Student: The target is the heme-degrading monooxygenase HmoA from Thermoactinomycetaceae: MYVVNNRIDIASPEQLTVLKERFGNSKNSMKQVPGFISFRLLEAEDGSHLVAETTFQEKQNFLDWLQSEHFKHAHGGKSGEESRPNANVSSYFVAVQS

The starting minibinder, 82 residues long, is: NNAFKTARERRLDRLFDRLIPRLIAMNAALAAIRESGGKGSPFTVQEATRLFNSLNDQALRILFNPDATPEAVERLLRKFFQ

Co-folded model of the target and the binder:
């Protein structure tokens, strides 16, 4: 199994409430992805961030899903100051499950 | 609970159902592109960083906004995915 975690920083309790509702209402599209196992929205104990945890049967299922996404190229329109890191993504193979 | 949602609220839910997985995939794609230095990607690291920072900022503003409209979500999807 292969796990991909996306960190989303939270600035207020209101943001947390809104995001949990919207993620909870998003119920069907990931289930159509080949090799998708599960999605969990994890809440940090101190309320500072959420982790969107997505689990696939194999890493190749995840890579195939990334290739299936259709992103527009965006040349120009943004300054060089947009070089900041925006993603707190980490990926894991499941070593042990009991 | 969806029992008493309006047609407009259901449309918003469907649009977020399209946006959220794409945001997750985009952030993961950016991480992969940065790790590889752009190797094997249609994007350079600079192109991906610029595109995905812009999309992430706009998507999070909409996701955090309790008054977000279906039109705003749809416009974002059209801007970054087509």
């Amino acid at each position: 199994m292969y796990v991909v975690n996306n960190r989303i920083d939270i600035a207020s309790p209101e943001q947390l409430t809104v995001l949990k509702e919207r993620f909870g209402n998003s119920k069907n599209s990931m289930k159509q992805v080949p090799g998708f196992i599960s999605f969990r929205l994890l809440e940090a104990e101190d309320g500072s961030h959420l982790v969107a945890e997505t689990t696939f049967q194999e890493k190749q299922n995840f890579l195939d899903w990334l290739q299936s996404e259709h992103f527009k190229h965006a040349h120009g329109g943004k300054s060089g100051e947009e070089s900041r890191p925006n993603a707190n993504v980490s990926s894991y193979f499941v070593a042990v499950q009991s | 609970n969806n029992a008493f949602k309006t047609a407009r609220e259901r449309r918003l839910d469907r649009l977020f159902d399209r946006l959220i997985p794409r945001l997750i995939a985009m952030n993961a794609a950016l991480a992969a592109i940065r790790e590889s230095g752009g190797k094997g990607s249609p994007f350079t690291v600079q192109e991906a960083t610029r595109l995905f920072n812009s999309l992430n900022d706009q998507a999070l503003r909409i996701l955090f906004n309790p008054d977000a409209t279906p039109e705003a979500v749809e416009r974002l999807l059209r801007k970054f995915f087509q």

Where do they meet?

Tutor: Every structure and binding change here comes from computation, with nothing measured in a lab. Binder helix 1 lies against target F23, M30, F62, W65 and V89. Helix 2 reaches target L19, R22 and F71 and forms a salt bridge with target R84. Each mutant is compared with the parent, meaning the best design so far.

Student: What does N to D at position 56, in binder helix 2, do?

Tutor: Predicted affinity decreases sharply. N56 has no stable target contact, and the mutant cannot be placed reliably, so contacts don't explain the loss. A negative charge may be unwelcome here.

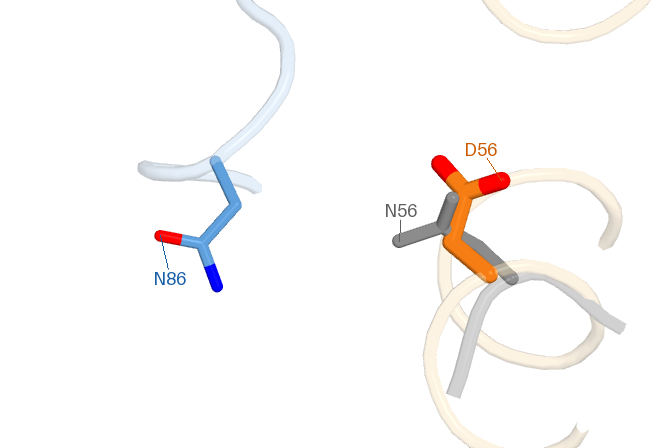
N to D at position 56 near target N86, with the old side chain gray, the new one orange and target residues blue. Only one of the repeated predictions is pictured each time, with dashes for its possible hydrogen bonds; the text goes by what most predictions agree on, which may be fewer bonds.

Student: And F to Y at loop position 43, with S to D at position 54 in helix 2?

Tutor: Predicted affinity is about unchanged. F43 rests against target F71 and H73, while tyrosine meets L66 and F71, suggesting that either ring serves. Position 54 makes no lasting contact before or after.

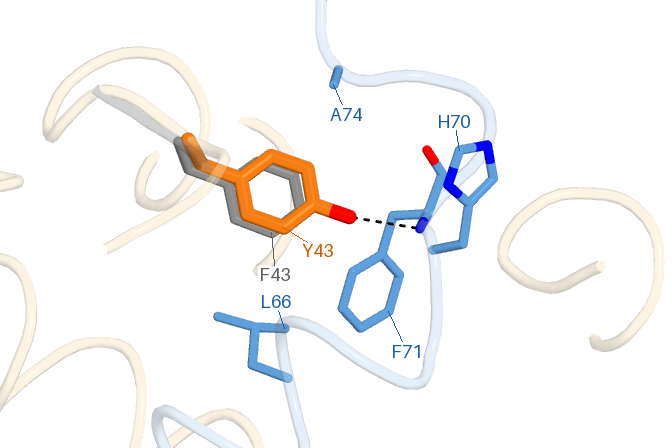
F to Y at position 43, overlaid near target L66, H70, F71 and A74.

Student: What about R to K at position 34, in helix 1?

Tutor: The mutant is predicted to bind about as tightly. Arginine leans on target P85, whereas lysine, also flexible and positive, only grazes N86. The P85 contact appears dispensable.

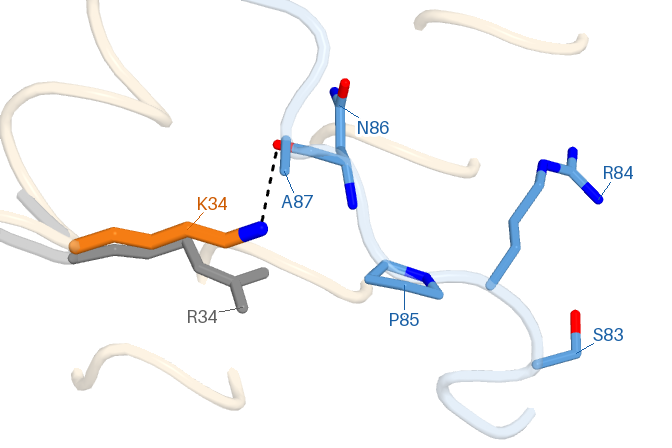
R to K at position 34, beside target P85 and N86.

Student: What of F to H at position 43?

Tutor: It is predicted to bind far more weakly. The parent's ring meets target F71 and H73, but the mutant has no dependable placement. Since tyrosine is tolerated, histidine may be too small or polar.

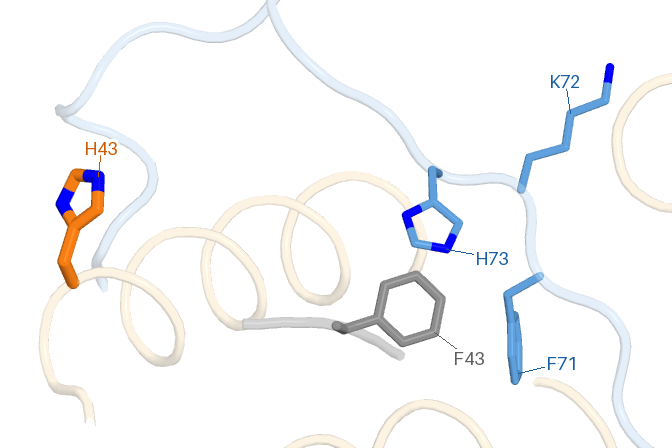
F to H at position 43, overlaid near target F71, K72 and H73.

Student: Take F to L at position 16 and I to N at position 20, both in helix 1.

Tutor: Predicted affinity decreases greatly, and the binding arrangement becomes uncertain. F16 touches target R22, and I20 touches F23. Shrinking one side chain and making the other polar could each cost hydrophobic packing.

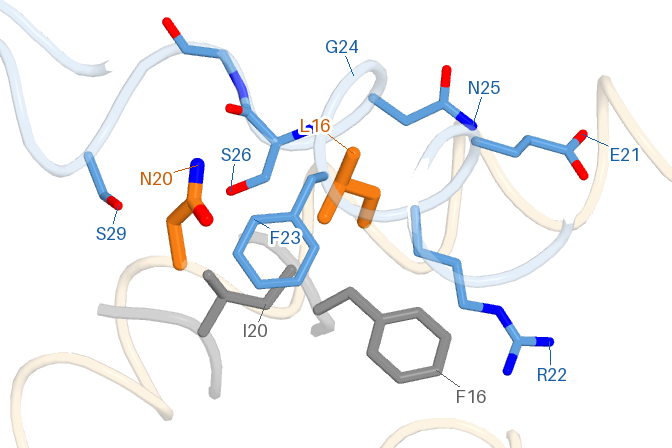
F to L at position 16 and I to N at position 20, overlaid near target R22 and F23.

Student: How does A to M at position 31, in helix 1, fare?

Tutor: Predicted affinity holds steady. Both residues touch target V89, so the longer chain seems to fit without finding another partner.

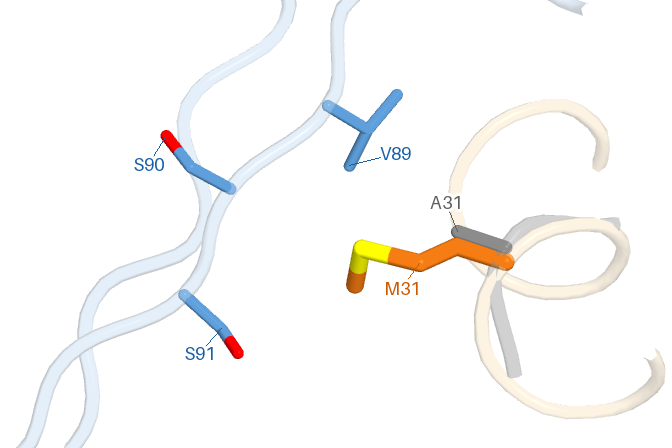
A to M at position 31, beside target V89, S90 and S91.

Student: And F to M at position 80, in helix 3?

Tutor: There is little change in predicted affinity. The hydrogen bond to target K72 joins backbone to backbone and persists, which probably explains the tolerance.

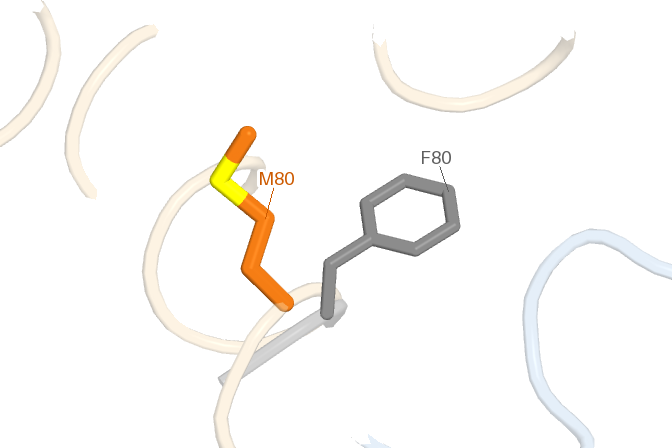
F to M at binder position 80.

Student: What happens with R to W at position 34?

Tutor: Predicted affinity decreases steeply. Arginine's contact with target P85 gives way to an unresolved complex. Given that lysine is accepted, the trouble may be rigid bulk or lost charge.

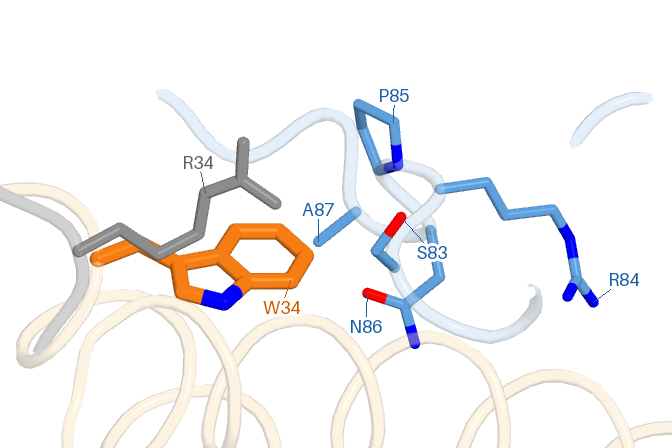
R to W at position 34, overlaid near target R84, P85 and N86.

Student: Suppose N to D at position 56 comes with Q to K at position 82, the binder's last residue.

Tutor: The pair is predicted to bind much more weakly, with no trustworthy pose. Q82 only brushes target H70 and K72. D56 causes a large loss alone, and lysine does not rescue it.

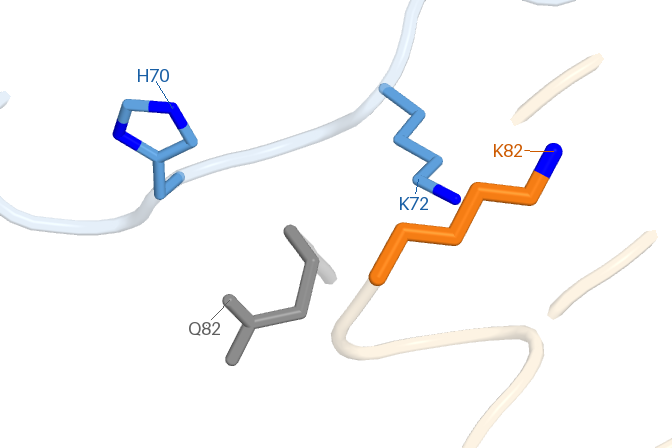
Q to K at position 82, overlaid near target H70 and K72.

Student: What about P to M at position 21, in helix 1, with N to Q at position 56?

Tutor: Predicted affinity stays level. Proline touches target M30, and methionine adds S29 and W65. Q56 reaches target N86, but binder I62 loses its backbone hydrogen bond to target R22. Gains and losses may cancel.

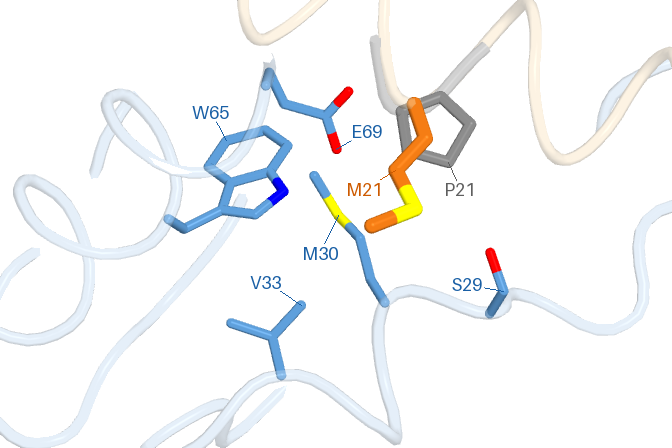
P to M at position 21, beside target S29, M30 and W65.

Student: And L to W at position 63, in helix 2?

Tutor: This mutant is predicted to bind far more weakly. Leucine nestles against target L19 and R22, its backbone hydrogen bonding to R22. No reliable complex emerges with tryptophan, which is perhaps too large.

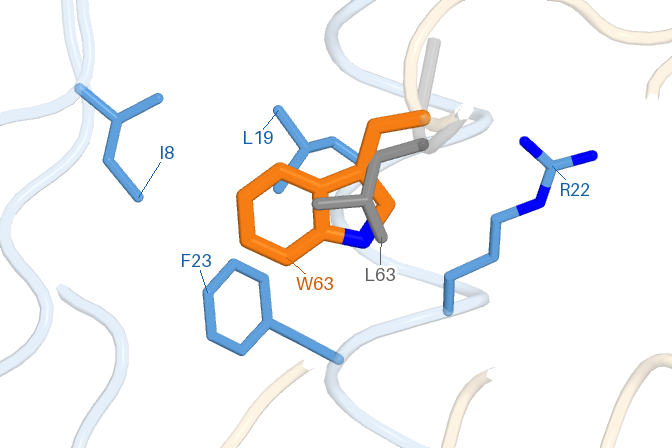
L to W at position 63, among target I8, L19, R22 and F23.

Student: In the same helix, what of T to L at position 49 with F to M at position 52?

Tutor: Predicted affinity decreases substantially, leaving the pose in doubt. T49 skims target E82, S83 and R84, while F52 rests on F71. Losing that aromatic pairing is a plausible cause, though neither edit is isolated.

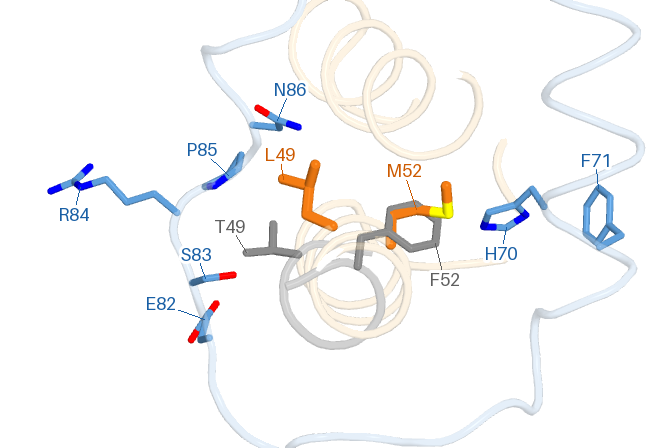
T to L at position 49 and F to M at position 52, near target F71, S83 and R84.

Student: What does N to T at position 27, in helix 1, do?

Tutor: Predicted affinity increases greatly, and this mutant becomes the parent. Asparagine hardly reaches target N6, N86 and V89, whereas threonine sits against V4, N6 and V89. Its methyl group probably suits the valines, while its hydroxyl suits the polar N6. The pose also shifts: binder I24 trades target W65 for M30 and T54.

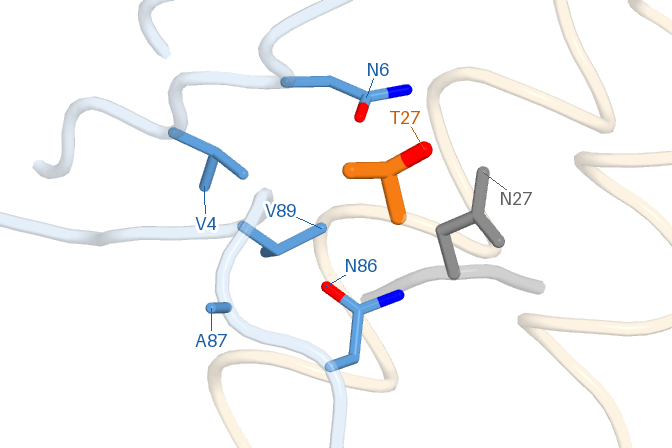
N to T at position 27, beside target V4, N6 and V89.

Student: Then T to V at position 27, with N to E at loop position 65?

Tutor: That is predicted to bind much more weakly. Valine loses threonine's packing and merely grazes target N6, and binder N56 loses its hydrogen bond to N6. Position 65 keeps its backbone bond to target R22. The hydroxyl may matter, but so may the added charge.

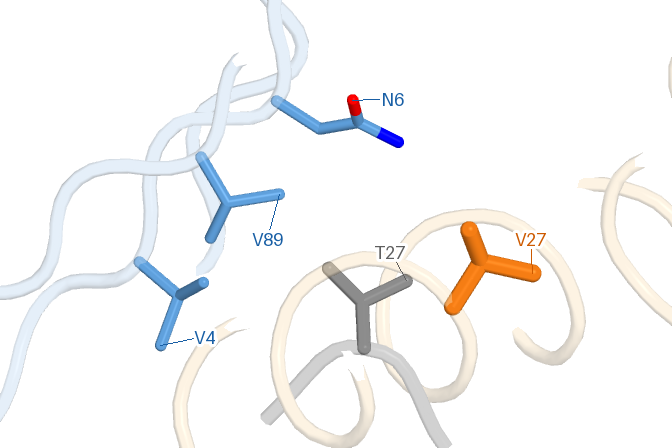
T to V at position 27, beside target V4, N6 and V89.

Student: How about D to N at position 57, in helix 2?

Tutor: Predicted affinity decreases sharply. Aspartate forms the salt bridge with target R84, while asparagine holds no regular contact. Their shapes are similar, so charge is the likely reason.

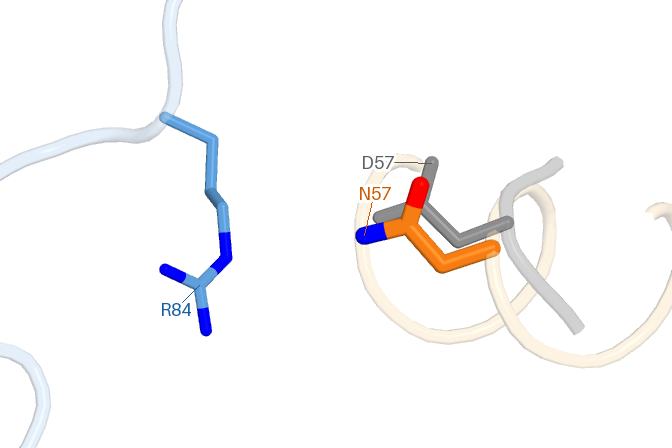
D to N at position 57, beside target R84.

Student: And M to F at position 26 in helix 1, with R to H at position 50 in helix 2?

Tutor: The mutant is predicted to bind far more weakly and has no settled placement. In the parent, M26 meets target F71 and R50 meets G77. Either ring might fit worse than the flexible chain it replaces.

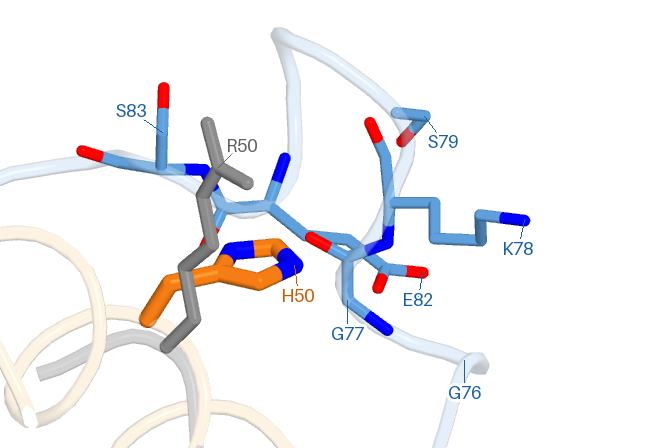
R to H at position 50, overlaid near target G77 and S83.

Student: What comes of G to D at loop position 40?

Tutor: Predicted affinity decreases a great deal. Glycine lightly touches target L63, and aspartate finds no steady partner. Binder E35 gains a salt bridge to target K59, but helix 1 loses packing against target S29, M30 and F56. The loop may need glycine's flexibility to seat that helix.

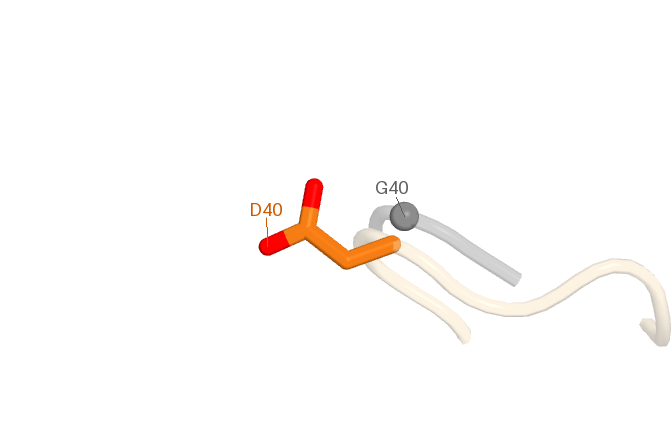
G to D at binder position 40.

Student: Consider L to W at position 12, in helix 1, with R to Y at position 50.

Tutor: It is predicted to bind much more weakly, and its contacts cannot be trusted. L12 just reaches target R22, and R50 lies against G77. Both mutants with a ring at 50 fare poorly, but each carries another edit.

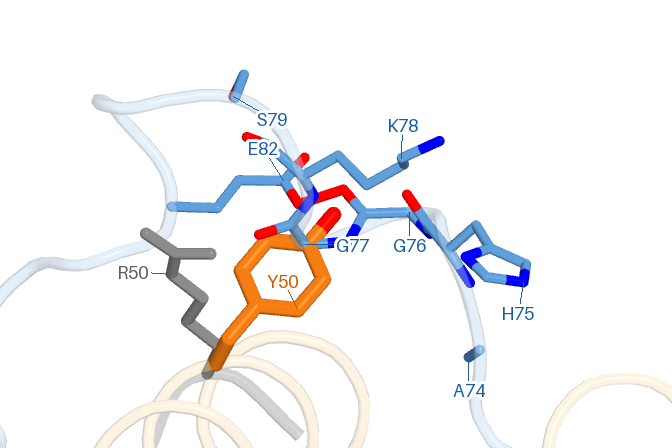
R to Y at position 50, overlaid near target H75, G77 and E82.

Student: What about A to M at position 25 in helix 1, with F to G at position 64 in helix 2?

Tutor: This mutant is predicted to bind more tightly and becomes the parent. A25 touches only target W65, while methionine also reaches V33, P34 and F62. Glycine gives up the ring's packing against target I8, I10, Q15 and L19, keeping only glancing contacts. Covering the hydrophobic patch near 25 may outweigh that loss, though the edits' effects cannot be separated.

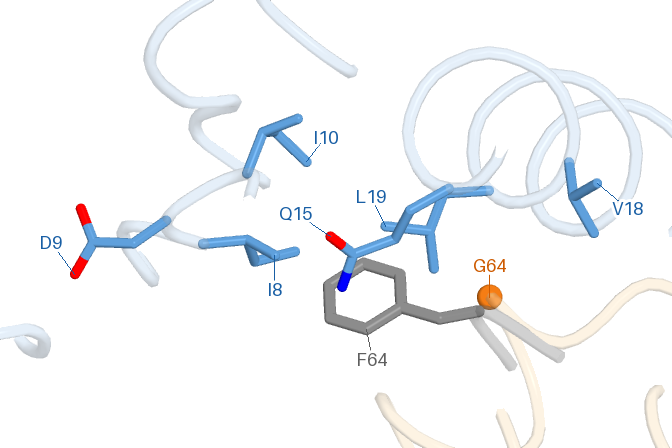
F to G at position 64, near target I8, I10, Q15 and L19.

Student: Which design is best overall?

Tutor: That one, which carries N to T at position 27, A to M at position 25 and F to G at position 64. It is predicted to bind far more tightly than the start, with a confidently modelled interface. Its sequence is: NNAFKTARERRLDRLFDRLIPRLIMMTAALAAIRESGGKGSPFTVQEATRLFNSLNDQALRILGNPDATPEAVERLLRKFFQ

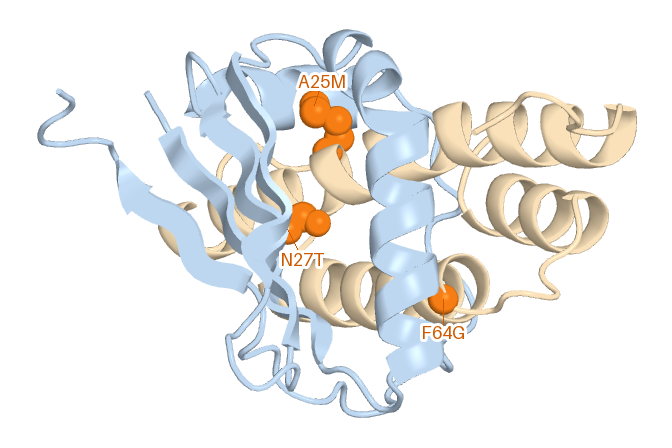
The final complex, with the target pale blue, the binder pale orange and side chains that differ from the start as orange spheres.

Student: So what does this target want from a binder?

Tutor: The predictions favor a largely hydrophobic face on helix 1: I20 against target F23 and M30, I24 against M30, F39 and F56, and methionine at 25, seen only alongside G64, against V33, F62 and W65. The clearest single preferences are threonine at 27, beside target V4, N6 and V89, and a negative charge at 57, facing target R84.

They also favor keeping the binder's phenylalanine or tyrosine at 43, a flexible positive residue at 34, glycine at 40, a neutral amide at 56 and leucine at 63, where the backbone bonds to target R22. They argue against aspartate at 40 or 56, tryptophan at 34 or 63, and histidine at 43. Less certainly, since the evidence comes from paired edits, they discourage replacing binder F16, I20, M26, R50 or F52.